# An antibody Fv against Artemia franciscana eIF4E

The binder covers a largely helical surface of eukaryotic translation initiation factor 4E (eIF4E) from Artemia franciscana, where aromatic and aliphatic side chains lie among lysines and acidic residues. None of these binders has been made or assayed, and all structures and binding effects are computed.

Target: MQTEGLMIQNMNNTSSESGEGLEGPHLPTSDELKQWTFYMRDATGQRGNWDKTLQEIHSFDTVKGFWELLYHMAKPSQIKQNPRTKEAKNISIFRKGISPRWEDPANSNGGRFEMNISADKLGSSLEIDKLWEDLILLMIGENFGELNEKIHGVDLAIRRREYRLSLWVGECDEQAKSLMIEKIKSISDVEIRFENHTW

Starting Fv: VH: QVQLQESGPGLVKPSQTLSLTCSFSGFSLSTSFMIVGWIRQPSGKGLEWLAHIFPLDYKVYNPSLKSRLTISKDTSKNQVSLKITSVTAADTAVYFCARSRDNVPGDQDWGQGTLVTVSS VL: DIQMTQSTSSLSASVGDRVTITCRASQDINNRLSWYQQKPGKAVKLLIYYASSLQSGVPSRFSGSGSGTDYTLTISSLQQEDFATYFCLQSYSMLWTFGQGTKLEIK

Folding the sequences together gives this model.
């Protein structure tokens, strides 16, 4: 099946209803994930309507569904920023019921761990493509132990000269923040900043 | 430096199960997100992909061999294994394992291969 | 099922020659094409990924080009160590398929 649109075309190229890929009815429990939703935001030409720039694109709750999405998505480095506007494009994957908006009640008392990579840096394309995928794998693979329920989503802002990758979290204390930073450091030595969403 | 080493029985009789193991050094399966695959090459012939295991334990098999193949990962031993049931002479080949980050990235390593002969 | 065709099974050339090897996919594979080198009894070595990206440690005389269904590996000035068999791989599908190989022989 061919996807339509930039990201959708890449998502559905192999998955939708090919008969040869079907197992029997029984990869259910080992294949199951919590439900996650892929969003895209393109604010180009949408002054004053920020809320309407966010599009809910696709949801998954299986490992197969995740890999079929990710395998066919354009990688961060392949997404072109319009050089005439300075507005970012965003891609994100968030837990069902939580949107990638800090106005969302779920997010308003939380924050995010931000990681910035200069797009002008040699090797930045490979670096961001790897980090985006690895952070998502930490999240959906539940690698934060008892803190997993505090993880809300991963957001990537693609800007003219930088990539801004964020792990969004609910309300957490300093001990929880330290443990989350330690886990993120296991996949990358990029500098991490925490930003509160409150106010 | 990443190294992959295949090991196998060398000789297997027809109708038995062929078991292969890929052992990794220079990285850890428990802390690294890698795709691991098995590929084989019969003598004088081309390469045939057999199976992948993806992070989060998603497994993909060559459809023509799927009913006979099982790929698995043992992170405590830092190993990935492949089993092929009901072997015949057509399964005689050099067997390779390989790892990658993604279907296209340039971060790939292959093992040296191990010869398996199926003979009475 | 995506089929990969290398129409030339062997090719003779001399040291210093410019050599091209072609690979055709049965459908558009969106540059998810890799080139590999194999010498007898040796591990397979990745040369090119994403159709045109040079793998680290591979000499710059190797280059890849093409898009859609048609792809080319070029060796700009052939060296003694370059005599080998060359395979393409599509990884557009999770079900990998290799080309049949092109053996590059000394003339």

HC and LC mark the binder's heavy and light chains, each numbered sequentially. Residues with no chain label belong to the target. Each mutant is built on and compared with the working design, the best so far.

## HC F54→E

HC F54, in CDR-H2, rests against W67 and Y71. Engineered into the working design, the mutation is predicted to loosen binding greatly. No reliable pose emerges, probably because a carboxylate is a poor partner for two aromatic rings.

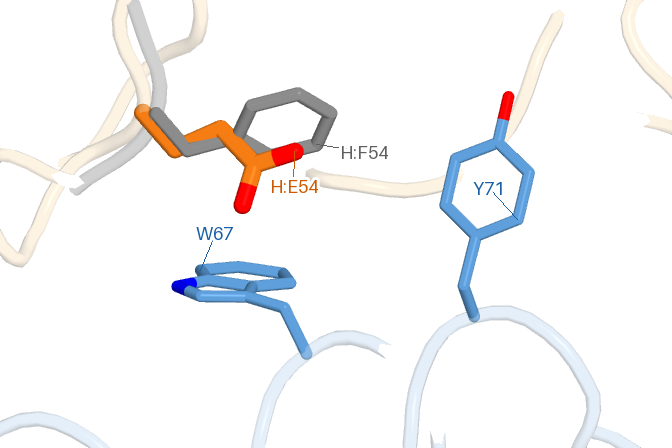
HC F54→E beside W67 and Y71, with the old side chain gray, the new one orange and target residues blue. The close-ups each come from a single predicted structure, whose polar contacts are dashed; the discussion ignores those that don't recur across predictions.

## LC M94→N

LC M94, in CDR-L3, lies against W67, E68 and Y71. The change to asparagine hurts predicted binding badly. The complex cannot be modelled with confidence, and a short polar amide probably cannot replace methionine's flexible, nonpolar reach.

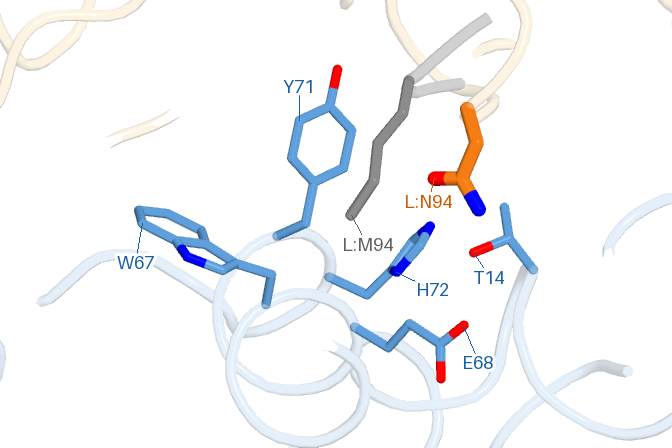
LC M94→N near W67, E68, Y71 and H72.

## HC F33→Y

HC F33, in CDR-H1, contacts D134, L137 and L138. Evaluated with tyrosine here, the binder is predicted to bind about as strongly as the working design, which stays unchanged. The pose is different, with HC Y33 against T53 and forming a backbone hydrogen bond with Q55. The tie therefore does not show that the original patch accepts a hydroxyl.

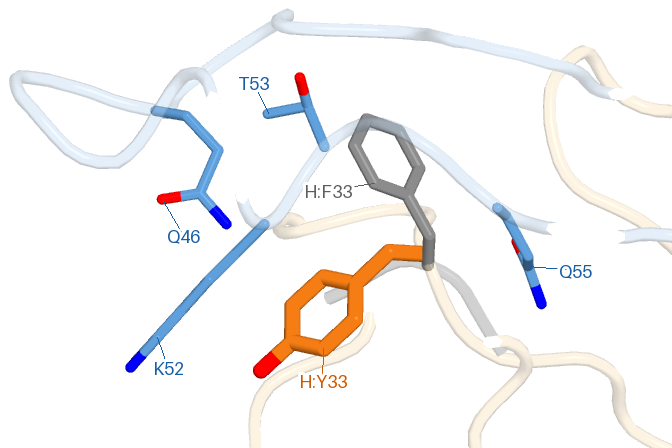
HC F33→Y with Q46, K52, T53 and Q55.

## HC F54→I

Isoleucine replaces the ring that meets W67 and Y71. After this mutation, the binder is expected to bind far more loosely. Its placement is uncertain, which suggests that hydrophobicity without a flat aromatic face is insufficient here.

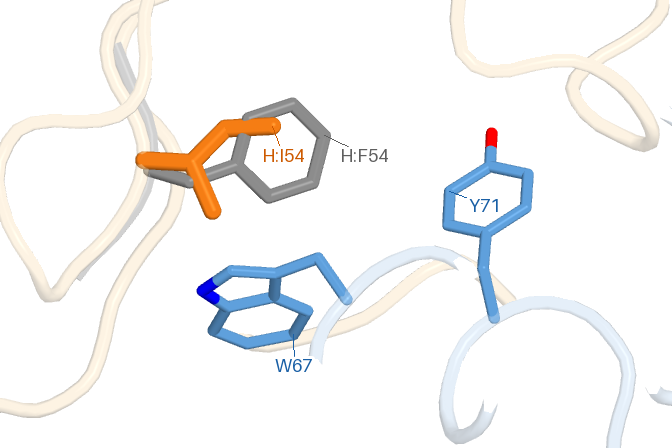
HC F54→I beside W67 and Y71.

## HC G106→D

Here aspartate is examined in place of HC G106, a CDR-H3 residue with no stable target contact. Predicted binding is enhanced, and this mutant becomes the working design. HC D106 makes no lasting contact either, while the pose shifts and HC D107 loses its salt bridge to K130. The contacts do not explain the gain, though replacing glycine may restrict the loop's shape.

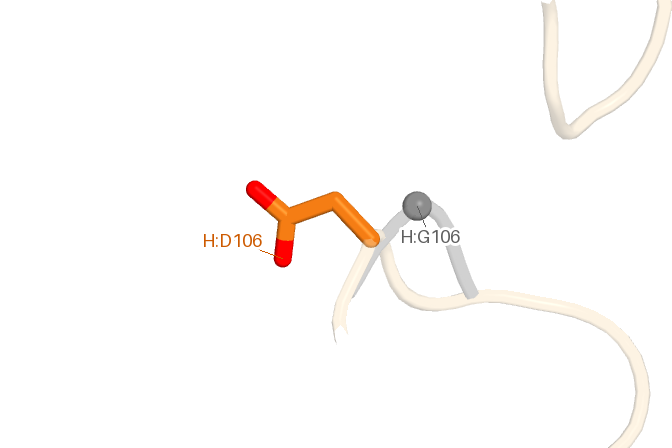
HC G106→D, with no target residue close enough to draw.

## LC S93→I

LC S93, in CDR-L3, forms a backbone hydrogen bond with Y71. Introducing isoleucine sharply loosens modelled binding. No dependable pose is found, perhaps because a bulky, branched side chain disturbs the close approach that this bond needs.

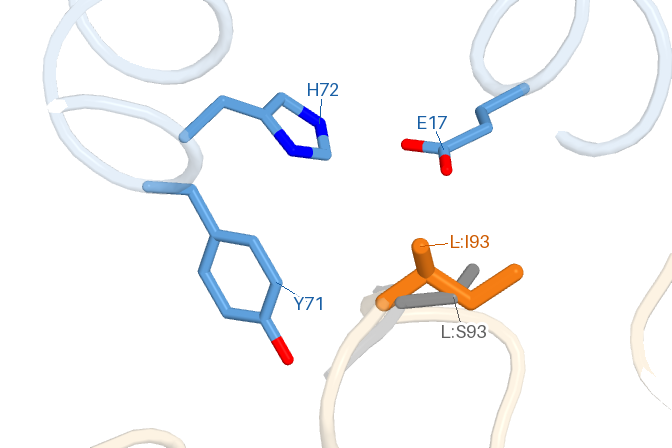
LC S93→I near E17, Y71 and H72.

## HC L56→G

HC L56, in CDR-H2, nestles among V63, L137, I140 and G141. The change to glycine is predicted to hurt binding severely. The binder adopts a different pose, in which HC G56 only grazes L27. Removing the leucine probably leaves a hydrophobic hollow unfilled and makes the loop more flexible.

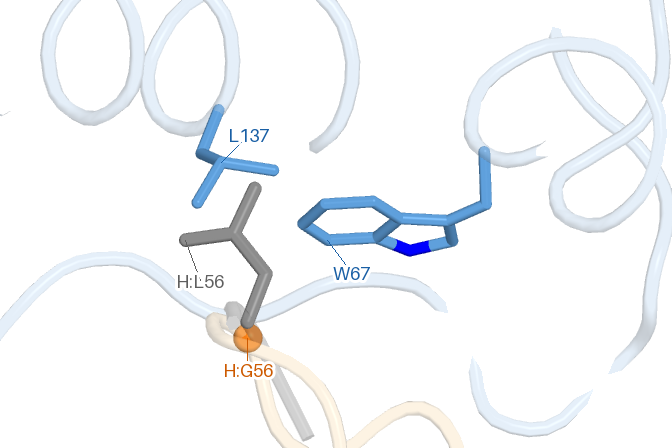
HC L56→G with W67 and L137.

## HC Y58→R

HC Y58, in CDR-H2, leans on K64 and W67. Evaluated with arginine, the binder has far weaker predicted binding than the working design. The model gives no trustworthy pose. Losing the ring against W67 is a plausible cause, and positive charge beside K64 may add to it.

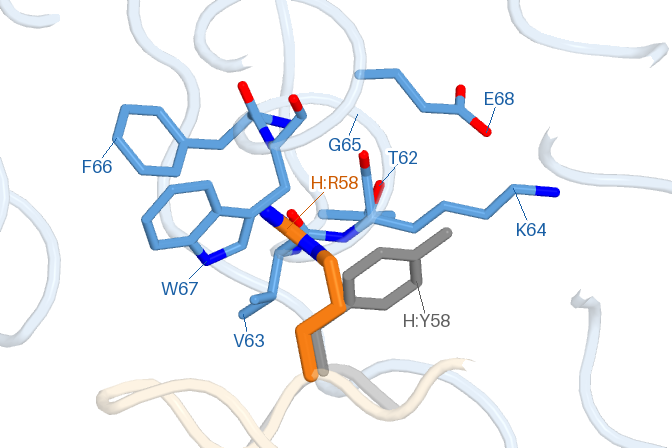
HC Y58→R near V63, K64, W67 and E68.

## HC D57→N

HC D57 sits in CDR-H2 with no persistent target contact. After its mutation to asparagine, the binder is expected to bind tighter, and the working design now carries HC D106 and HC N57. The pose shifts and HC N57 just brushes S30. So slight a contact explains little, but removing a negative charge near D31 may help.

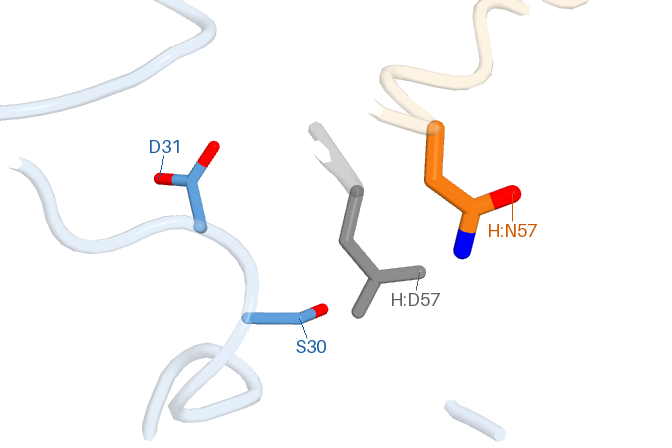
HC D57→N near S30 and D31.

## LC Y50→I

Here isoleucine is examined at LC Y50, a CDR-L2 residue now touching Q78. Predicted binding is essentially unaffected, and the mutation is not kept. The pose shifts and LC I50 has no consistent contact, suggesting that the tyrosine's contribution is dispensable.

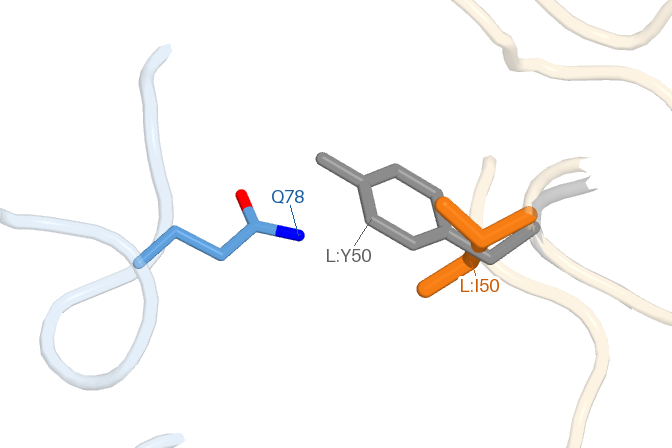
LC Y50→I near Q78.

## HC F54→V

HC F54 still contacts W67 and Y71. Engineered into the current working design, valine greatly loosens predicted binding. The pose is unresolved, as with glutamate and isoleucine, and the missing aromatic ring is the likely common cause.

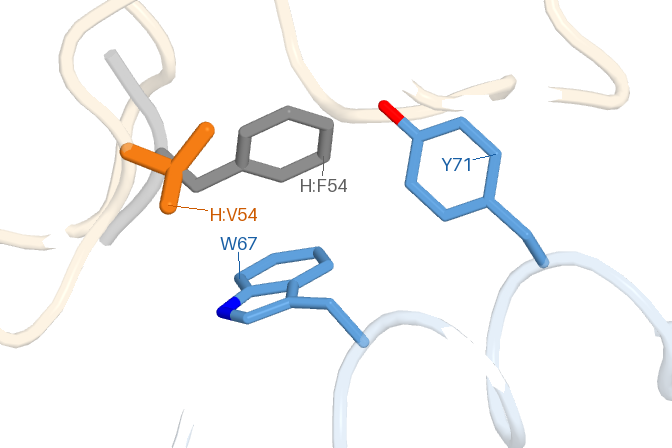
HC F54→V beside W67 and Y71.

## HC F33→V

HC F33 continues to span D134, L137 and L138. The change to valine hurts computed binding. HC V33 reaches only L137, the pose shifts, and HC L56 loses contact with G141. Valine seems too small to cover the patch.

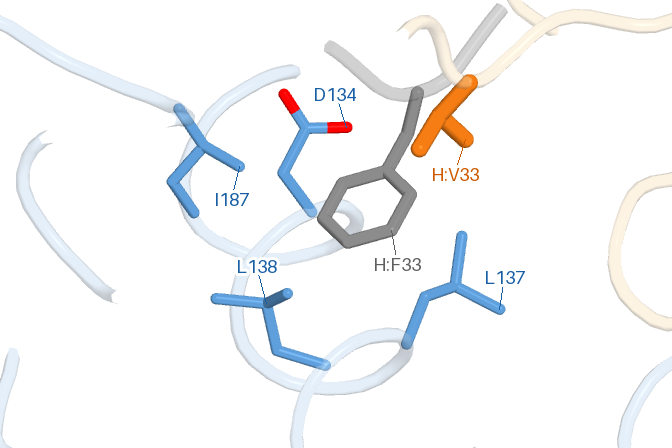
HC F33→V with D134, L137, L138 and I187.

## HC Y58→D

HC Y58 now lies across V63, K64 and W67. Evaluated with aspartate, the binder is predicted to bind much more weakly. No convincing pose results. A charge complementary to K64 apparently cannot make up for the ring's packing.

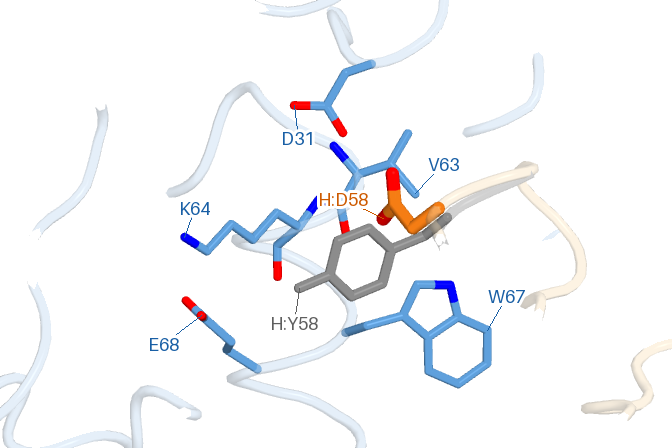
HC Y58→D near V63, K64, W67 and E68.

## HC R101→Y

HC R101, in CDR-H3, lies along K130 and forms salt bridges with E133 and D134. After mutation to tyrosine, the binder is expected to bind about as before, and the arginine is retained. In a shifted pose, HC Y101 contacts K130 and hydrogen-bonds to its backbone. These interactions, with one less positive charge beside the lysine, may offset the lost salt bridges.

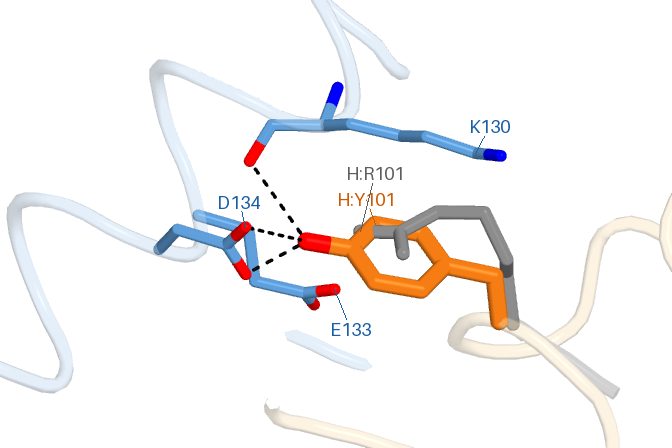
HC R101→Y with K130, E133 and D134.

## HC Y58→R alongside HC N57

Here arginine is examined again, now next to HC N57, replacing the tyrosine that covers V63, K64 and W67. Predicted binding is greatly diminished. The pose again cannot be settled, consistent with a need for the ring whichever neighbor is present.

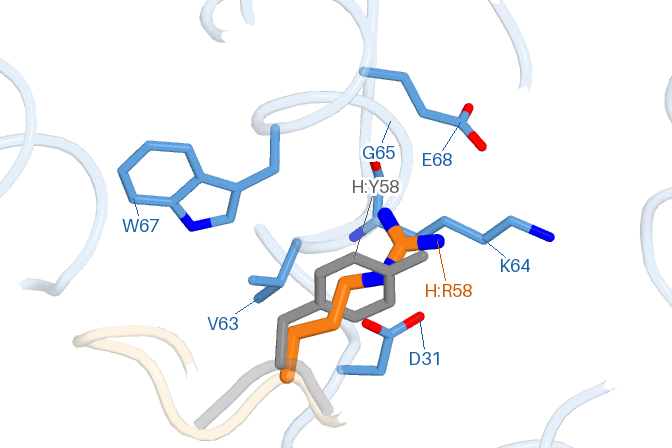
HC Y58→R near D31, V63, K64 and W67.

## HC D102→P

HC D102, in CDR-H3, forms a salt bridge with K75 but sits near the like-charged E133. Engineered into the working design, proline tightens predicted binding and is kept.

HC P102 rests on W67 in a shifted pose. HC L56 gains F66 and loses G141, and HC R101 loses its salt bridge to E133. HC N103 gives up a hydrogen bond to the Y71 backbone, gaining contact with D129 and a backbone hydrogen bond with E133. Proline plausibly removes repulsion, stiffens the loop and adds nonpolar contact, though these effects cannot be separated.

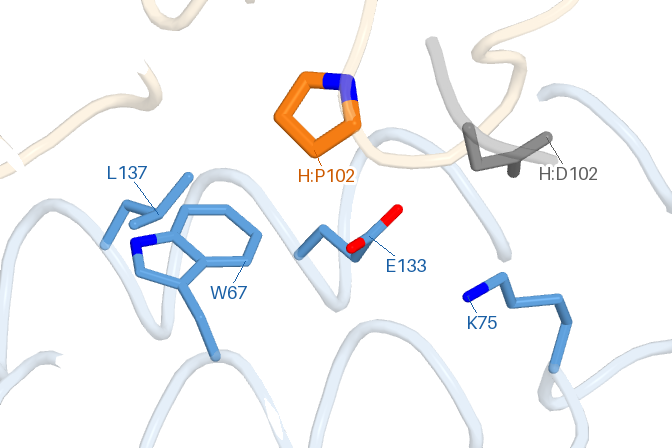
HC D102→P with W67, K75, E133 and L137.

## The resulting design

The best design overall carries HC G106→D, HC D57→N and HC D102→P. It is predicted to bind far better than the starting Fv, with a confidently modelled interface.

Final Fv: VH: QVQLQESGPGLVKPSQTLSLTCSFSGFSLSTSFMIVGWIRQPSGKGLEWLAHIFPLNYKVYNPSLKSRLTISKDTSKNQVSLKITSVTAADTAVYFCARSRPNVPDDQDWGQGTLVTVSS VL: DIQMTQSTSSLSASVGDRVTITCRASQDINNRLSWYQQKPGKAVKLLIYYASSLQSGVPSRFSGSGSGTDYTLTISSLQQEDFATYFCLQSYSMLWTFGQGTKLEIK

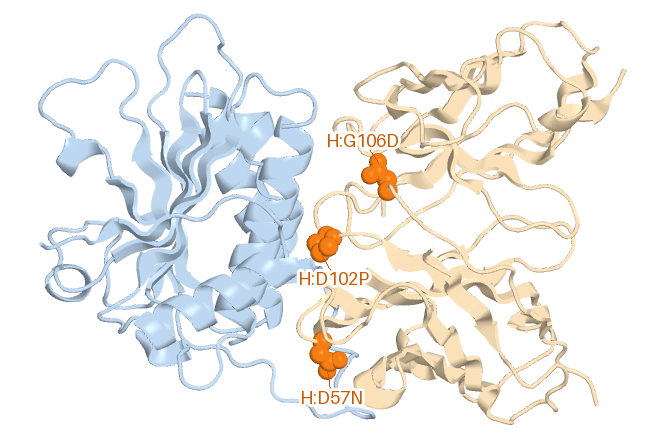
The whole final complex, with the target pale blue, the binder pale orange and side chains that differ from the start as orange spheres.

## What this target wants from a binder

The predictions favor close packing around W67, Y71 and the adjacent hydrophobic patch at V63, L137 and I140. That means aromatic rings at HC F54 and HC Y58, a substantial nonpolar side chain at HC L56, and a large ring at HC F33 to cover L137 and L138. Near Y71, they favor the long, nonpolar LC M94 and the small LC S93 with its backbone hydrogen bond.

The modelled gains come from around this core: a neutral amide at HC 57, proline at HC 102 and aspartate replacing glycine at HC 106. Individual salt bridges appear expendable, and HC 101 and LC 50 each tolerate the one substitution tried. The predictions argue against shrinking the core side chains, replacing them with charged residues, or adding branched bulk at LC 93.